Student: How can a binder cover a long, greasy surface while also accommodating the charged side chains along its edges? That is the problem posed by this site on a DUF2513 domain-containing protein from a Rhodocyclaceae bacterium.

The target sequence is: MTPEALEGLMCDIETGDPLDFSDLGIGEDEARGLMALHFCQLDSDLAAEGLDAEGRLAVMTAIAAHTMEANFLIQLQRLRAAGQGFDLRAWMSDRGFGRP

The starting design, a minibinder of 93 residues, is: GKTIKQLIFEIFETIDKIADDGKPTKEDVKELIELFKELFVSHDDIEEVKEILKDFLKDLIKDLKKINPEAVENLKLMFKIVEALSDYVKKLK

In silico complex, binder last:
């Protein structure tokens, strides 16, 4: 994304409401665009509040972590509600992901 | 430090614990944030992080689709999160 494109997205979302990612049933390109808009809007808002680049990065990292957590949590809970529990720890271990 | 795969394991293990509990604790949230920071911000090779995490998510989605196709529809959003955070980290570095 060019700096001009990012600035354009940031301007476009200044008039919008925050999006609820947990309810989005949208296409792949739309999801990327909406995520970019949220990051751009929040980056601009935090800069206006005086946060430096390190502080803005910490906040964006926290938001990405929470968004990924919420999205995946919903999917795991749907599997459990359908009686189709998934042993995620075993699955990961079988693929070479594991604690030391 | 922890490897990329160890960090990914701990992130998703924490999410799995939260799913069992039904609600995150403050400690769970702090741990997730620190793990994401270590994975995306502190690790030297963001492209390697992105590649390994995207392959992990692709394989996970593939296998979850065998169990319940409807449950995985929104997991594709996770690829967009990975791309967006990676781009943002590169912008600031």
């Amino acid at each position: 994304m060019t700096p001009e494109a990012l600035e354009g997205l940031m301007c476009d979302i200044e008039t919008g409401d925050p999006l609820d990612f947990s309810d989005l049933g949208i296409g792949e390109d739309e999801a990327r665009g909406l995520m970019a808009l949220h990051f751009c809007q929040l980056d601009s808002d935090l800069a206006a509040e005086g946060l430096d680049a390190e502080g803005r990065l910490a906040v964006m990292t926290a938001i990405a972590a929470h968004t990924m957590e919420a999205n995946f949590l919903i999917q795991l809970q749907r599997l459990r509600a359908a009686g189709q529990g998934f042993d995620l720890r075993a699955w990961m271990s079988d693929r070479g992901f594991g604690r030391p | 430090g922890k490897t990329i795969k160890q960090l990914i394991f701990e992130i998703f293990e924490t999410i799995d614990k939260i799913a069992d509990d039904g609600k995150p604790t403050k400690e769970d949230v702090k741990e997730l944030i620190e793990l994401f920071k270590e994975l995306f911000v502190s690790h030297d090779d963001i492209e390697e992080v992105k590649e390994i995490l995207k392959d992990f998510l692709k394989d996970l989605i593939k296998d979850l689709k065998k169990i319940n196709p409807e449950a995985v529809e929104n997991l594709k959003l996770m690829f967009k999160i990975v791309e967006a955070l990676s781009d943002y980290v590169k912008k600031l570095k």

Tutor: It begins with four helices, all touching the target. Each round mutates the incumbent, the best design so far. Every structure and outcome here is a computed prediction, judged at the interface, and none is a measurement.

Student: What happens in round 1, with E13W and I15L in helix 1?

Tutor: The pair ranks about the same, so neither is kept. Binder Trp13 lies against target Arg89, as the glutamate does. Binder Leu15 retains isoleucine's contacts with target Glu69 and Phe72 and adds Leu73, with no evident benefit.

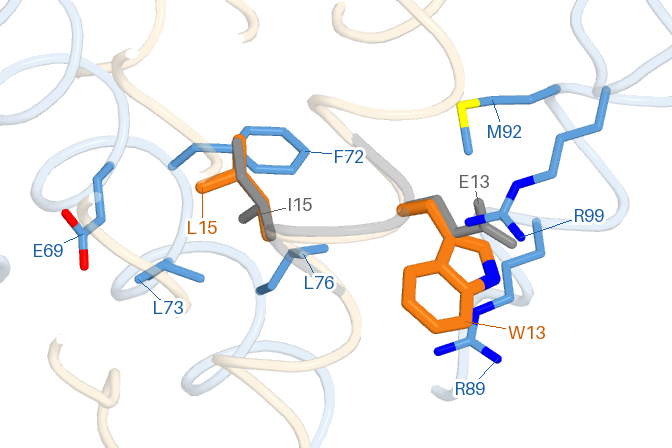
E13W and I15L near target Glu69, Phe72, Leu73 and Arg89, with old side chains gray, new ones orange and target residues blue. Only one of the repeated predictions is pictured each time, with dashes for its possible hydrogen bonds; the text follows the consensus of the predictions, so the two can differ.

Student: And D63I, in helix 3?

Tutor: That ranks worse and is dropped. Binder Asp63 hydrogen-bonds to target Trp91 and forms a salt bridge with Arg95. An isoleucine side chain can do neither, so losing polarity may be the cost. The variant cannot be placed reliably on the target, however, leaving its contacts unknown.

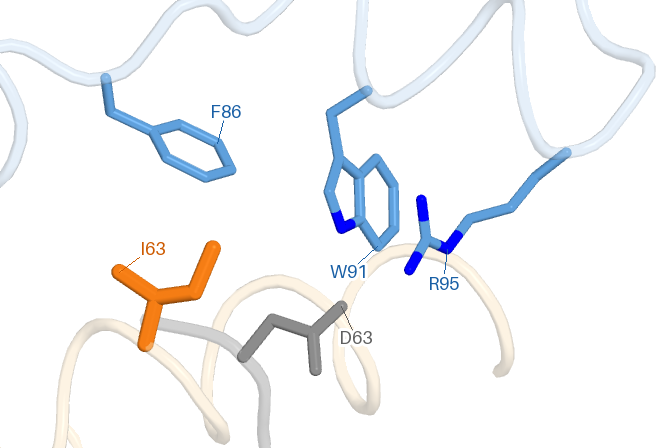
D63I laid onto the earlier design's pose, beside target Phe86, Trp91 and Arg95.

Student: Round 3 puts K80P into helix 4. How does it fare?

Tutor: It ranks better and becomes the incumbent. Binder Lys80 touches target Ala31 but brings a positive charge close to target Arg32. Proline rests against Glu28, Ala31 and Arg32 without that charge. Although proline often strains a helix, relief from repulsion and a compact fit plausibly outweigh that here.

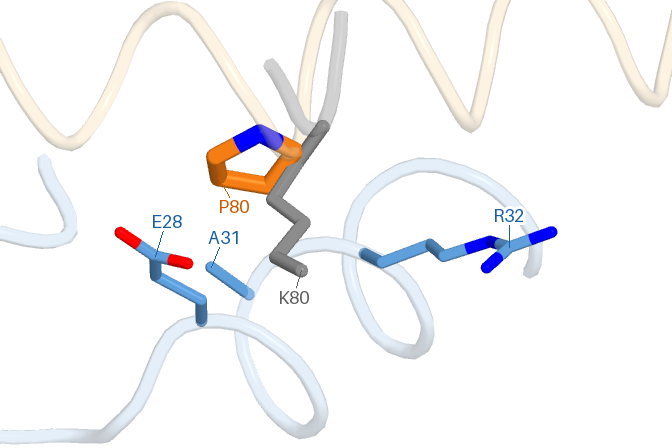
K80P with target Glu28, Ala31 and Arg32.

Student: What about L77W with F79K, in the same helix?

Tutor: The ranking hardly moves, and both are left behind. Binder Leu77 touches target Phe21 and Ser22, whereas tryptophan spreads across Phe21, Ile26, Gly27, Glu28 and Ala31. Binder position 79 only grazes target Glu28 either way. Elsewhere, target Met68 gains binder Phe12 but loses Ile81 and Val82, so gains and losses may cancel.

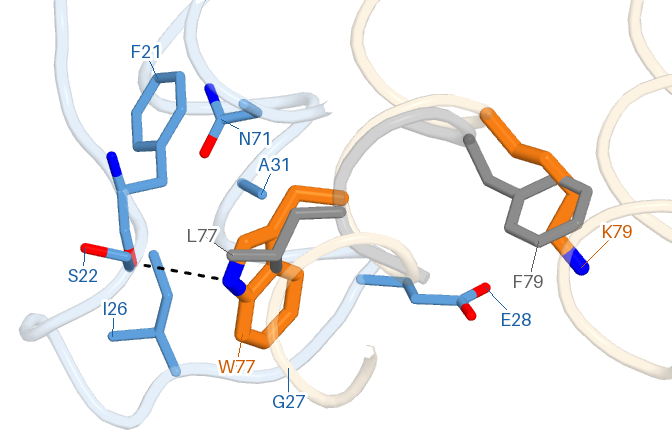
L77W and F79K near target Phe21, Ser22, Ile26, Glu28 and Ala31.

Student: How does F36M in helix 2 compare?

Tutor: It comes out about level, so Phe36 stays. Methionine covers the same target residues, Ala65 and Met68, which suggests that a flexible hydrophobic chain can stand in for the ring.

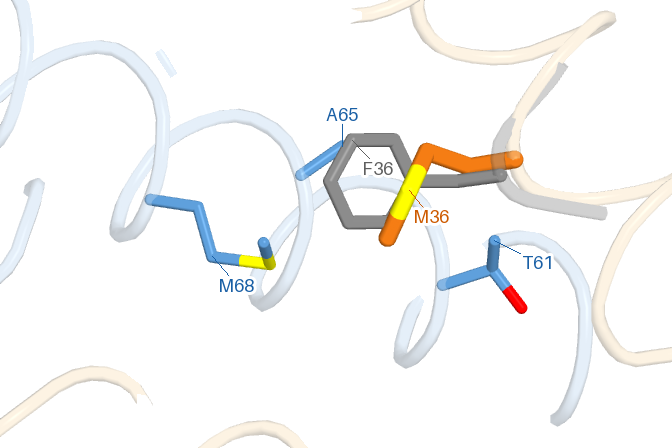
F36M beside target Thr61, Ala65 and Met68.

Student: And I52M in helix 3, for round 6?

Tutor: There is no real change in rank, and Ile52 remains. The isoleucine only brushes target Phe97, and methionine finds no lasting partner, so little seems to be at stake here.

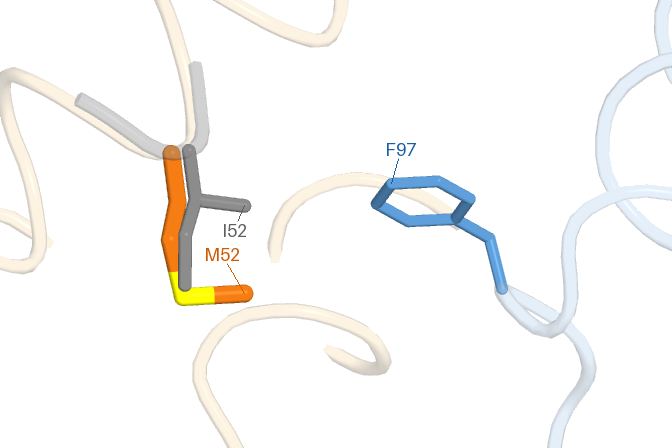
I52M with target Phe97.

Student: What does D63N do?

Tutor: This one ranks better and is carried forward alongside K80P. Binder Asn63 still leans on target Trp91, though without aspartate's hydrogen bond or its salt bridge to Arg95. Elsewhere, backbone hydrogen bonds appear from binder Asp16 to target Arg80 and from binder Gly22 to target Gln77, while binder Leu60 and Asn68 lose contacts. Taken with D63I, this suggests that the position suits a small polar residue and needs no charge. The local contacts alone do not explain the gain.

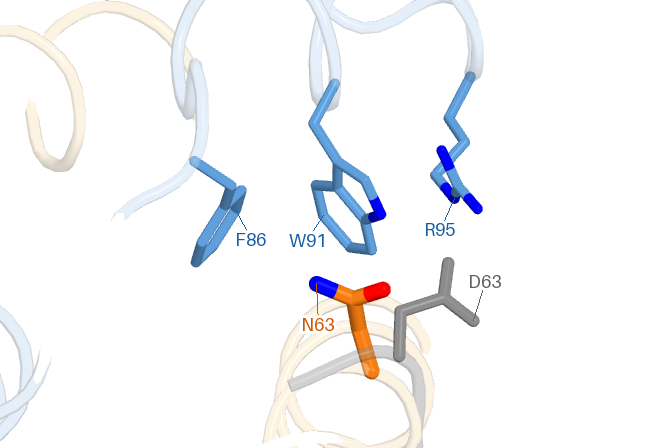
D63N beside target Phe86, Trp91 and Arg95.

Student: Round 8 combines K26L in helix 2 with Y88L in helix 4. What is the result?

Tutor: It ranks far worse, and both are discarded. Binder Tyr88 lies against target Phe39, Asp43, Arg56, Leu57 and Met60, and hydrogen-bonds to Asp43. Leucine, shorter and lacking a hydroxyl, keeps only Leu57 and Met60. Binder position 26 also loses its contact with target Cys11. Removing the tyrosine looks the likelier cause, but the two mutations are not separated.

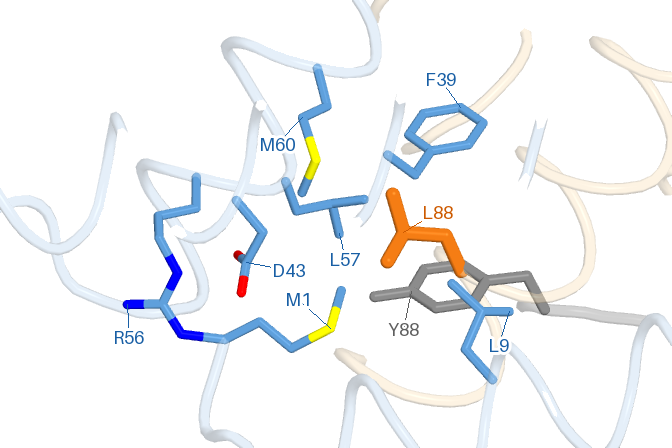
Y88L among target Phe39, Asp43, Arg56, Leu57 and Met60.

Student: What about F9A in helix 1, together with P80Y?

Tutor: That pair also ranks far worse, so the incumbent stands. Binder Phe9 reaches target Arg89, Met92, Phe97 and Gly98, while alanine reaches only Phe97. Binder Tyr80 keeps target Ala31 but exchanges Glu28 and Arg32 for Met35, and the whole binder shifts. Lost hydrophobic cover at one position, added bulk at the other, or both could be responsible.

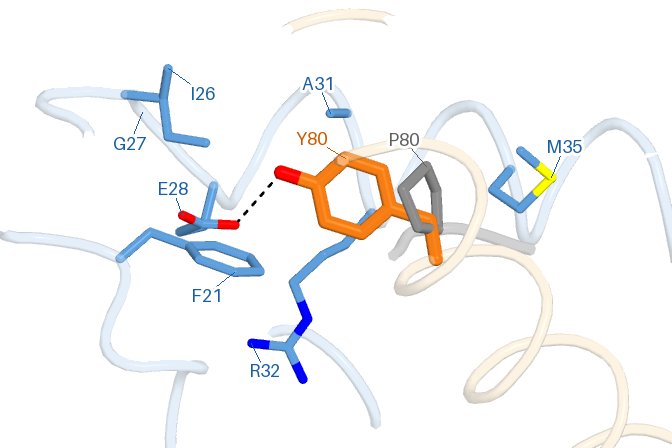
P80Y near target Glu28, Ala31, Arg32 and Met35, with the old binder laid onto the new pose.

Student: How does L85F in helix 4 do?

Tutor: It ranks worse and is not kept. Binder Leu85 sits against target Met60 and Ala64, and phenylalanine adds Phe39 and Thr61. Yet distant contacts disappear, including binder Phe12 with target Met68 and the hydrogen bond from binder Gly22 to target Gln77. The larger ring may alter how the rest of the binder settles.

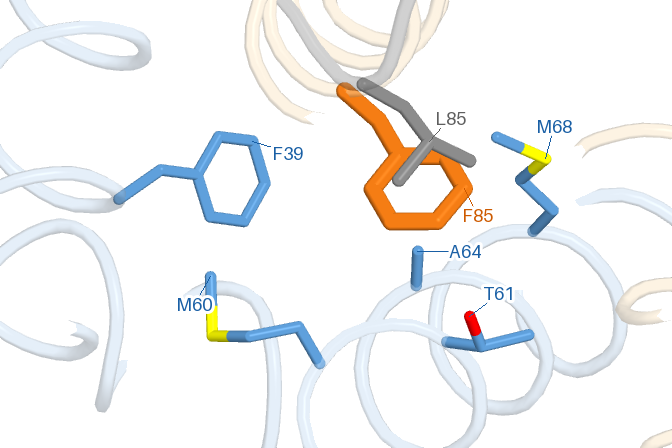
L85F among target Phe39, Met60, Thr61 and Ala64.

Student: And L77Y in round 11?

Tutor: It roughly ties with the incumbent, which stays in place. Tyrosine touches target Phe21 just as leucine does, and its hydroxyl finds no partner on the target in this model.

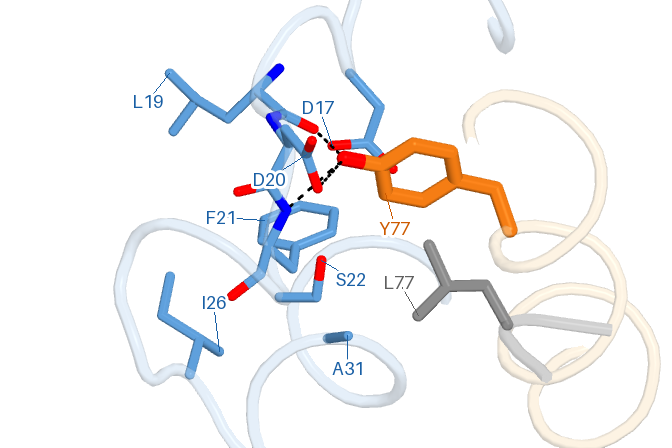
L77Y near target Phe21, Ser22, Ile26 and Ala31.

Student: What happens with V29K in helix 2 plus L77Y?

Tutor: Together they rank better, and both enter the incumbent. Binder Val29 simply touches target Glu14. Lysine keeps that contact, hydrogen-bonds to the target's Glu14 backbone and His66, and forms a salt bridge with Glu69, so its long, positive side chain appears well matched to this acidic patch. Binder Tyr77 now touches target Phe21, Ser22 and Ala31 and hydrogen-bonds to the Ile26 backbone. Binder Asn63 also gains a hydrogen bond to target Trp91, though binder Lys91 loses a salt bridge to target Asp43.

Adding V29K is what separates this round from the previous one. But it is never tried without the tyrosine, whose contacts also change, so the gain may need both.

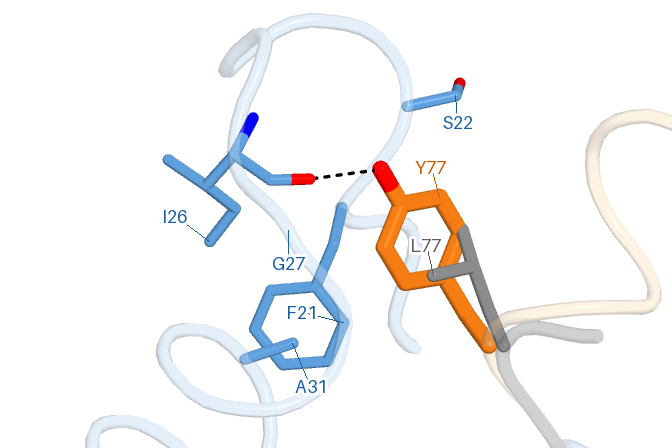
L77Y with target Phe21, Ser22, Ile26, Gly27 and Ala31.

Student: What does L53F in helix 3 bring?

Tutor: A far worse ranking, so Leu53 stays. The leucine has no consistent contact with the target, whereas phenylalanine reaches target Met68 and Phe72. Meanwhile binder Gln6, Phe9 and Ile15 lose their contacts with target Pro100, Arg89 and Glu69, respectively. The ring may crowd an already occupied patch and disturb helix 1.

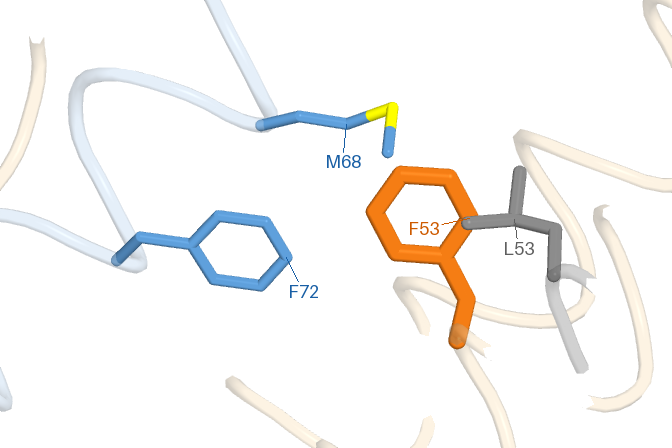
L53F beside target Met68 and Phe72.

Student: And M78L, in helix 4?

Tutor: It ranks far worse and is set aside. Both side chains touch target Thr67, Met68, Asn71 and Phe72, so the contacts do not explain the drop. Possibly the slender, unbranched methionine fits where a branched leucine sits poorly.

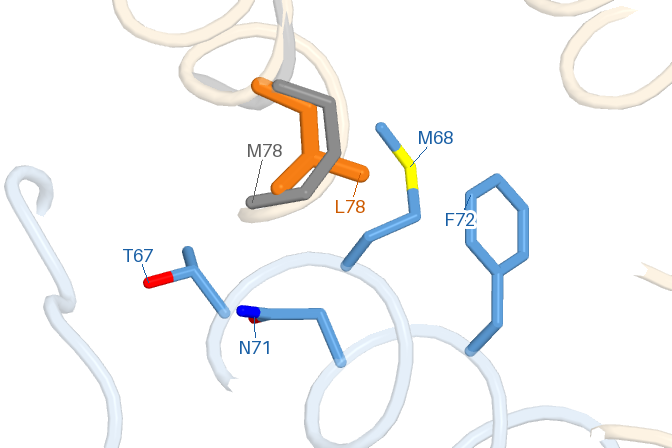
M78L among target Thr67, Met68, Asn71 and Phe72.

Student: How does Y77R fare in round 15?

Tutor: Arginine ranks worse, and Tyr77 is retained. It still touches target Phe21 and Ser22 but gives up Ala31 and the hydrogen bond to the Ile26 backbone. Binder Asn74 also loses its hydrogen bond to target Ser22. Since leucine, tryptophan and tyrosine are all tolerated in earlier rounds, this spot may prefer an uncharged residue with a broad nonpolar surface.

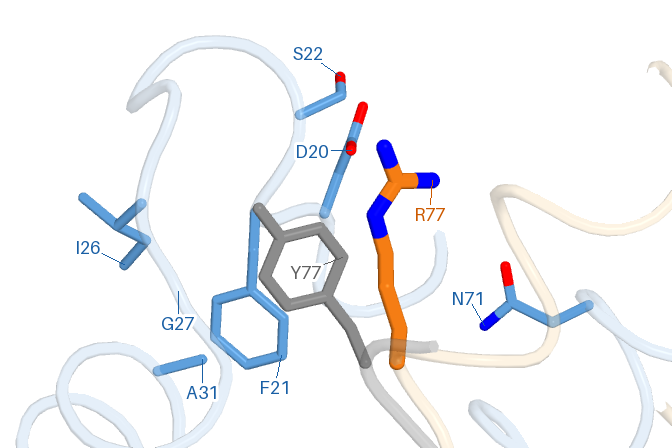
Y77R near target Phe21, Ser22, Ile26 and Ala31.

Student: What about L92F, near the binder's C-terminus?

Tutor: The rank is essentially unchanged, so Leu92 remains. Phenylalanine keeps the contact with target Leu57 and adds Ala53, but extra coverage at this edge seems to count for little.

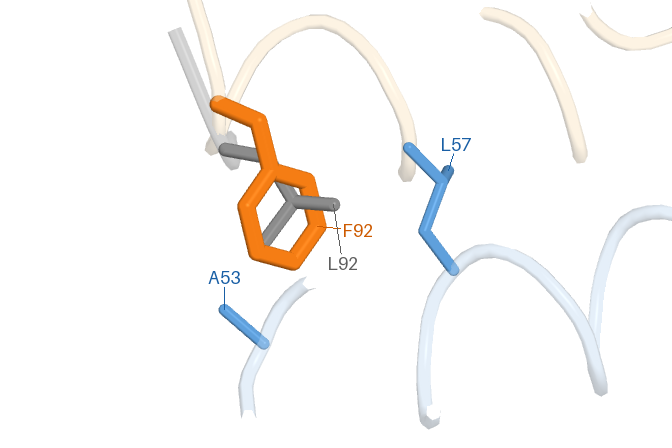
L92F beside target Ala53 and Leu57.

Student: Which design comes out best overall?

Tutor: The one from round 12, carrying V29K, D63N, L77Y and K80P. It ranks far better than the start, and its interface is predicted with confidence, though whether it really binds is unknown.

Its sequence is: GKTIKQLIFEIFETIDKIADDGKPTKEDKKELIELFKELFVSHDDIEEVKEILKDFLKDLIKNLKKINPEAVENLKYMFPIVEALSDYVKKLK

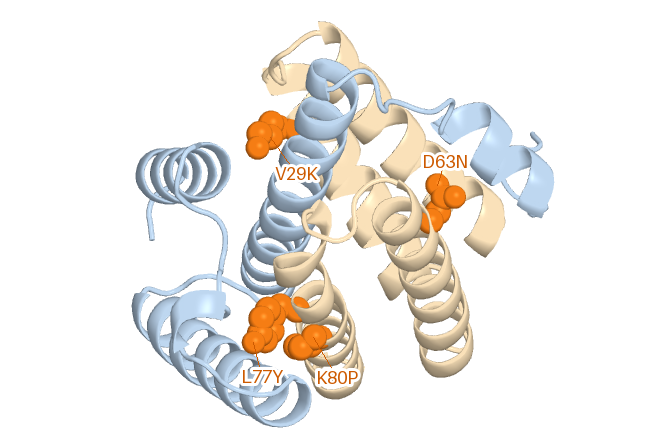
The final complex, with the target pale blue, the binder pale orange and the side chains that differ from the start as orange spheres.

Student: So what does this target want from a binder?

Tutor: The predictions favor a closely fitted hydrophobic center. Binder Phe12 and Met78 cover target Met68 and Phe72, and methionine is strongly preferred to leucine at 78. Binder Phe9 and Phe56 cover target Met92 and Phe97, while binder Tyr88 combines ring packing with a hydrogen bond to target Asp43. Phe9 and Tyr88 look worth preserving, although each is changed only as part of a pair.

Around that center, they favor a binder with lysine at 29, facing target Glu14 and Glu69, together with tyrosine at 77. They also favor neutral, polar asparagine at 63 beside target Trp91, and compact, uncharged proline at 80 beside target Arg32.

They disfavor positive charge at binder positions 77 and 80, isoleucine at 63, and phenylalanine in place of leucine at 53 or 85. In these models, a larger side chain that touches more of the target often gains nothing, and it can cost contacts far from the mutation.